# Tuning an antibody against a BLUF domain protein

The target was a BLUF domain-containing protein from Sphingomonadales, possibly just one domain of it. The site combined strand edges, adjoining loops and helical surfaces, with charged and nonpolar side chains side by side.

Target sequence: MLQIVYISTATGTVDTAAILTTSRRNNARDGLTGLLYTNGKRFLQVLEGDIANVERALGRIDADPRHRAMVVLSSRDVNAREFGGWAMAERVAGDDGDAFVARVRALVAQASPSVRATFDGFVQLHRAA

Starting antibody Fv: VH: EVQLVESGGGLVQPGGSLRLSCAASGFTVSGYQMHWVRQAPGKGLEWVGLIDLEDDILIYDPKFQDRATISADNSKNTAYLQMNSLRAEDTAVYYCARFHKGKFDYWGQGTLVTVSS VL: DIQMTQSPSSLSASVGDRVTITCRASRDVFIFLNWYQQKPGKAPKVLIYYADTLAEGVPSRFSGSGSGTDYTLTISSLQPEDFATYYCLQRFLSPYTFGQGTKVEIK

All structures and outcomes here were computed rather than measured, so every effect on binding is a prediction. H: and L: mark the heavy and light chains, each numbered sequentially, and unprefixed residues belong to the target. Each mutant was built on and compared with the incumbent, the best design so far.

## The Arg68 loop and the Val72 strand

H:D55A + L:F92L ranked better than the start and became the incumbent. H:Asp55 had formed salt bridges with Arg42 and Arg68 and both hydrogen-bonded to and packed against Thr9; alanine kept only the packing. L:Phe92 had rested on Val72 and Ser75, and leucine retained Val72. Nearby, L:Ile31 gained packing and a backbone hydrogen bond with Glu55. Those salt bridges seemed expendable, although neither mutation could be credited alone.

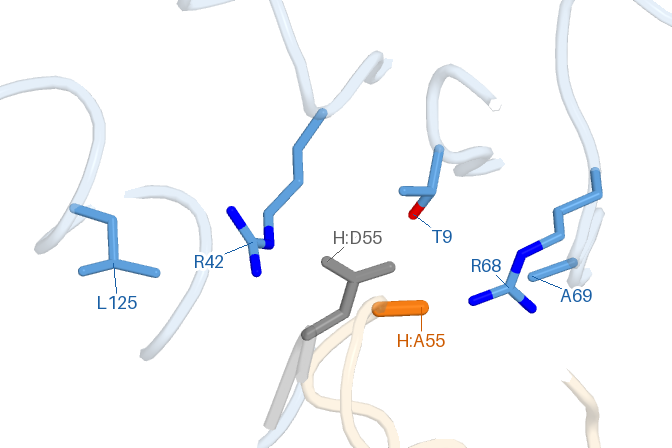
H:D55A near Thr9, Arg42 and Arg68, with the old side chain gray, the new one orange and target residues blue. Throughout, dashed lines are the polar contacts of just the one model drawn; the text goes by what most predictions agree on, which may be fewer bonds.

H:K101S was predicted to be harmless, and the incumbent stayed. The lysine in CDR-H3 had hydrogen-bonded to the backbone of Ala63 and Asp64, whereas serine made no lasting contact. Those bonds apparently added little, perhaps because water competed for them.

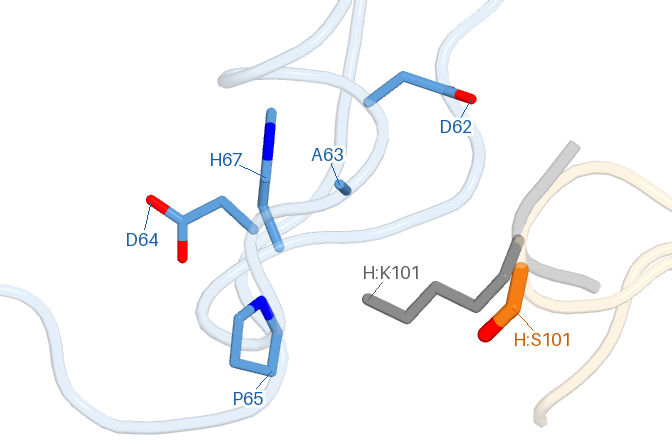
H:K101S beside Ala63, Asp64 and Pro65.

The predicted effect of L:L92V was negative. Leucine had packed against Val72, which the shorter valine only grazed, and new packing elsewhere did not compensate. Being nonpolar was probably insufficient without the reach.

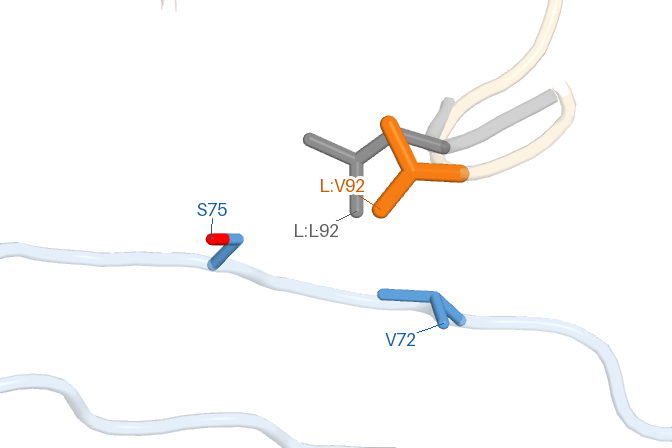
L:L92V with Val72 and Ser75.

H:D52Q + L:Y96P ranked far worse. H:Asp52 had made a salt bridge with Arg68, while L:Tyr96 had only brushed Val71. The mutant could not be placed reliably on the target, so its contacts were unknown. Losing the charge, distorting CDR-L3 with proline, or both might have been responsible.

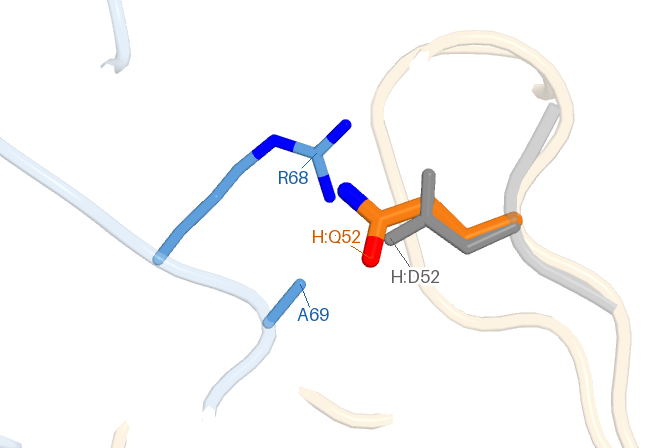
H:D52Q near Arg68 and Ala69, overlaid on the earlier design's pose.

L:L92N was inferior by the score. Asparagine traded leucine's packing on Val72 for glancing contact with Val72 and Ser75. L:Arg27 also lost a hydrogen bond to Ser75, and L:Ile31 let go of Glu55. Together with valine, this suggested a need for both length and hydrophobicity.

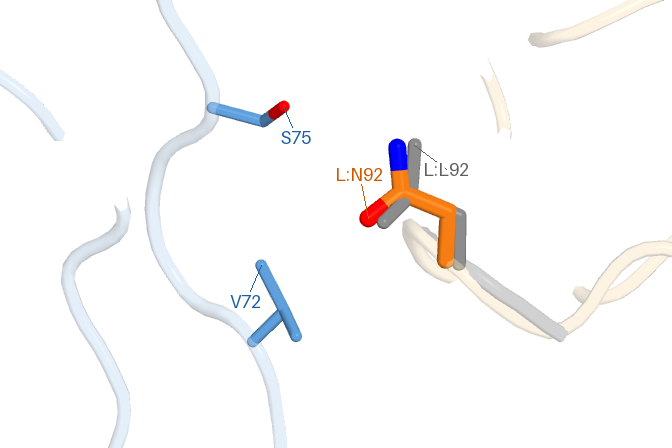
L:L92N with Val72 and Ser75.

## The heavy-chain loops

H:I57L was predicted to be harmful. Isoleucine in CDR-H2 had packed between Val71 and Thr118; leucine kept Val71 but exchanged Thr118 for Ala69. H:Ile59 likewise moved from Val115 to Val71. Since these side chains are isomers, shape probably mattered, with isoleucine better at holding the loop against the helix carrying Val115 and Thr118.

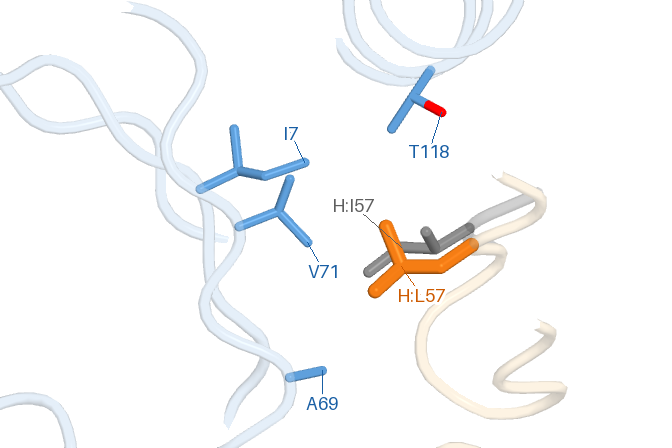
H:I57L among Ile7, Ala69, Val71 and Thr118.

H:S30D ranked about level with the incumbent and was not kept. Serine and aspartate both lay at the fringe of Arg68, presumably too far out for the added charge to help.

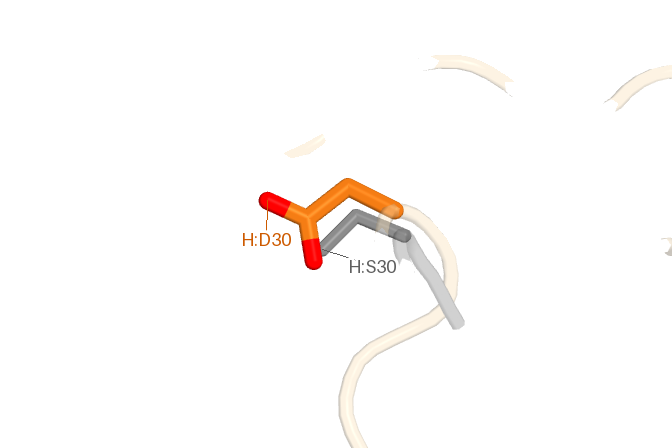
H:S30D, with no target residue close enough to be drawn.

For H:D52Y, the predicted effect was strongly negative. Tyrosine removed the carboxylate that had paired with Arg68, and no dependable binding pose emerged. Here the mutation stood alone, although added bulk could have contributed. Both replacements of H:Asp52 were consistent with a need for a compact acid at this spot.

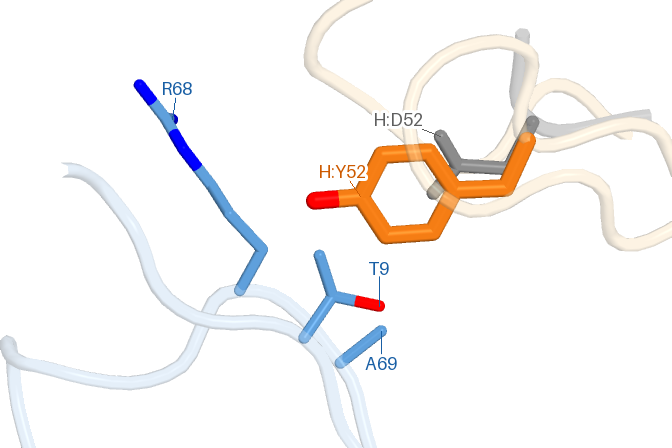
H:D52Y with Thr9, Arg68 and Ala69.

H:K101F was neutral by the score, so lysine stayed. The ring packed on Ala63 and Pro65 in place of lysine's hydrogen bonds to the target backbone. With lysine, serine and phenylalanine ranking alike, this position seemed largely indifferent to chemistry.

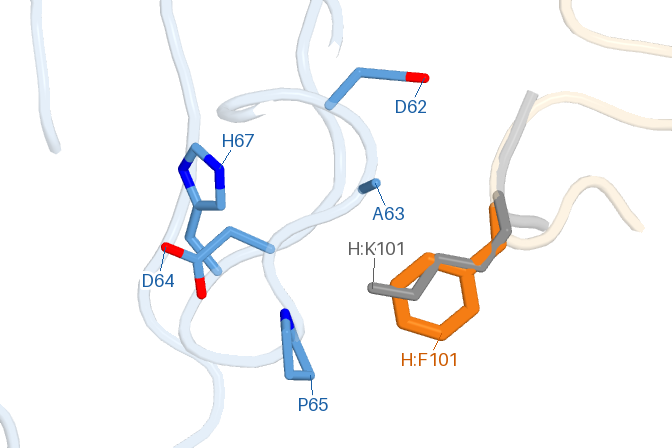
H:K101F beside Ala63, Asp64 and Pro65.

## The nonpolar stretch from Ala69 to Val72

L:L93K ranked worse. Leucine had packed on Val72, but lysine found no stable partner, and L:Arg27 lost its hydrogen bond to the Ser75 backbone. A charged side chain likely preferred solvent to this hydrophobic surface.

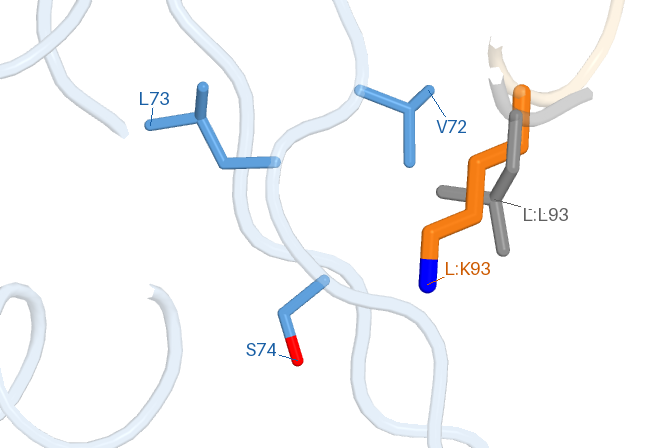
L:L93K along Val72, Leu73 and Ser74.

H:Q33M was predicted to be helpful and was carried forward. Glutamine in CDR-H1 had merely skimmed Arg68, Ala69, Met70 and Val71, whereas methionine packed against Ala69. A flexible nonpolar chain of similar length plausibly suited that methyl group better than an amide did.

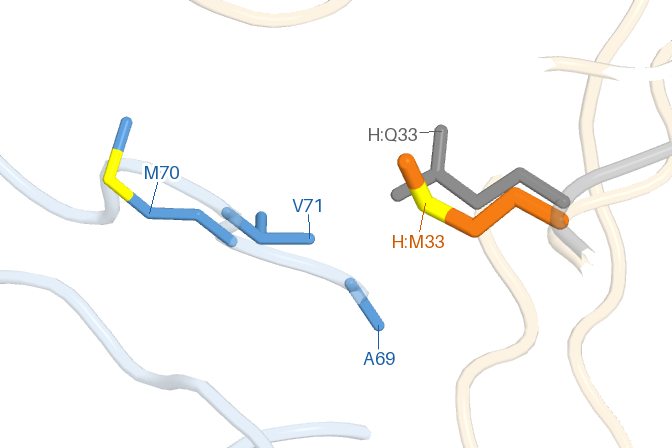
H:Q33M facing Ala69, Met70 and Val71.

H:I57G + L:F32P was markedly inferior by the score. H:Ile57 had packed on Val71 and Thr118, and L:Phe32 on Leu58 and Met70; the mutant yielded no trustworthy pose. Both mutations removed hydrophobic bulk and could have altered loop conformation, so their effects could not be separated.

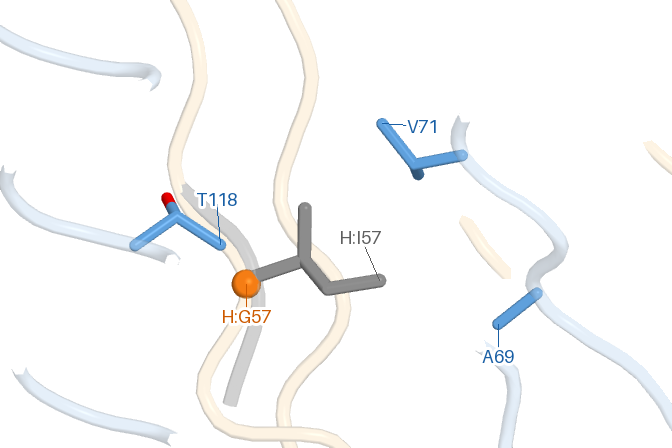
H:I57G near Ala69, Val71 and Thr118, overlaid on the earlier design's pose.

## The light chain along the Ile51 to Asp62 helix

The predicted effect of L:Y50I was negligible, and tyrosine was retained. It had packed against Asp62 and hydrogen-bonded to it, while isoleucine scarcely reached it. L:Ile31 lost its backbone bond to Glu55 but gained packing on Leu58, and L:Phe32 picked up Val72. These shifts may have balanced out.

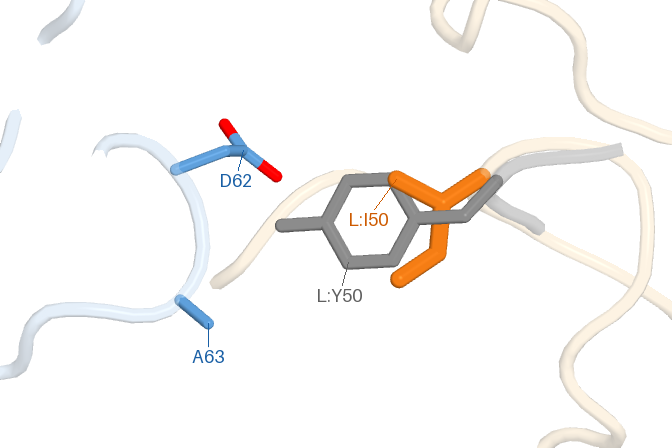
L:Y50I next to Asp62 and Ala63.

L:F30Y was superior by the score and became the incumbent. Tyrosine packed on Leu2, Ile51 and Glu55, just as phenylalanine had. L:Ile31 gained contact with Leu58, while H:Gln65 lost a hydrogen bond to the Ser114 backbone. The hydroxyl had no identified partner, so the contacts did not clearly explain the gain.

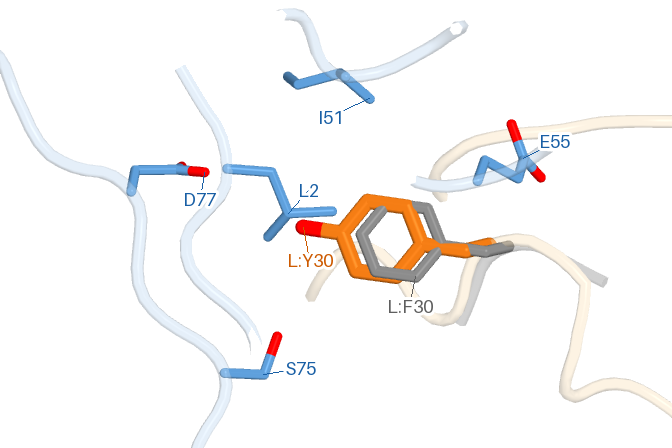
L:F30Y with Leu2, Ile51, Glu55, Ser75 and Asp77.

## The whole interface

The best design overall carried H:Q33M + H:D55A + L:F30Y + L:F92L. It ranked far better than the start, and its interface was predicted with confidence.

Final antibody Fv: VH: EVQLVESGGGLVQPGGSLRLSCAASGFTVSGYMMHWVRQAPGKGLEWVGLIDLEADILIYDPKFQDRATISADNSKNTAYLQMNSLRAEDTAVYYCARFHKGKFDYWGQGTLVTVSS VL: DIQMTQSPSSLSASVGDRVTITCRASRDVYIFLNWYQQKPGKAPKVLIYYADTLAEGVPSRFSGSGSGTDYTLTISSLQPEDFATYYCLQRLLSPYTFGQGTKVEIK

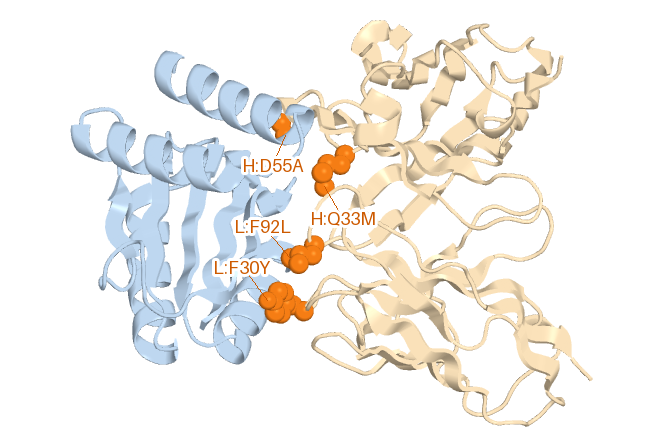
The final complex, with the target pale blue, the binder pale orange and side chains differing from the start as orange spheres.

On the heavy chain, the predictions favored aspartate at H:52 opposite Arg68, isoleucine at H:57 between Val71 and Thr118, and methionine at H:33 against Ala69. Alanine served at H:55, though it was tested only in a pair. On the light chain, they favored leucines at L:92 and L:93 over Val72, and tyrosine at L:30 against Leu2, Ile51 and Glu55. The salt bridges from H:Glu54 to Arg68 and from L:Arg91 to Asp62 persisted but were never tested.

H:30, H:101 and L:50 tolerated the changes tried without benefit. The predictions argued against replacing H:Asp52, reshaping H:Ile57, or putting short, polar or charged side chains over Val72. Proline at L:32 or L:96 remained suspect, having appeared only in double mutants that ranked far worse.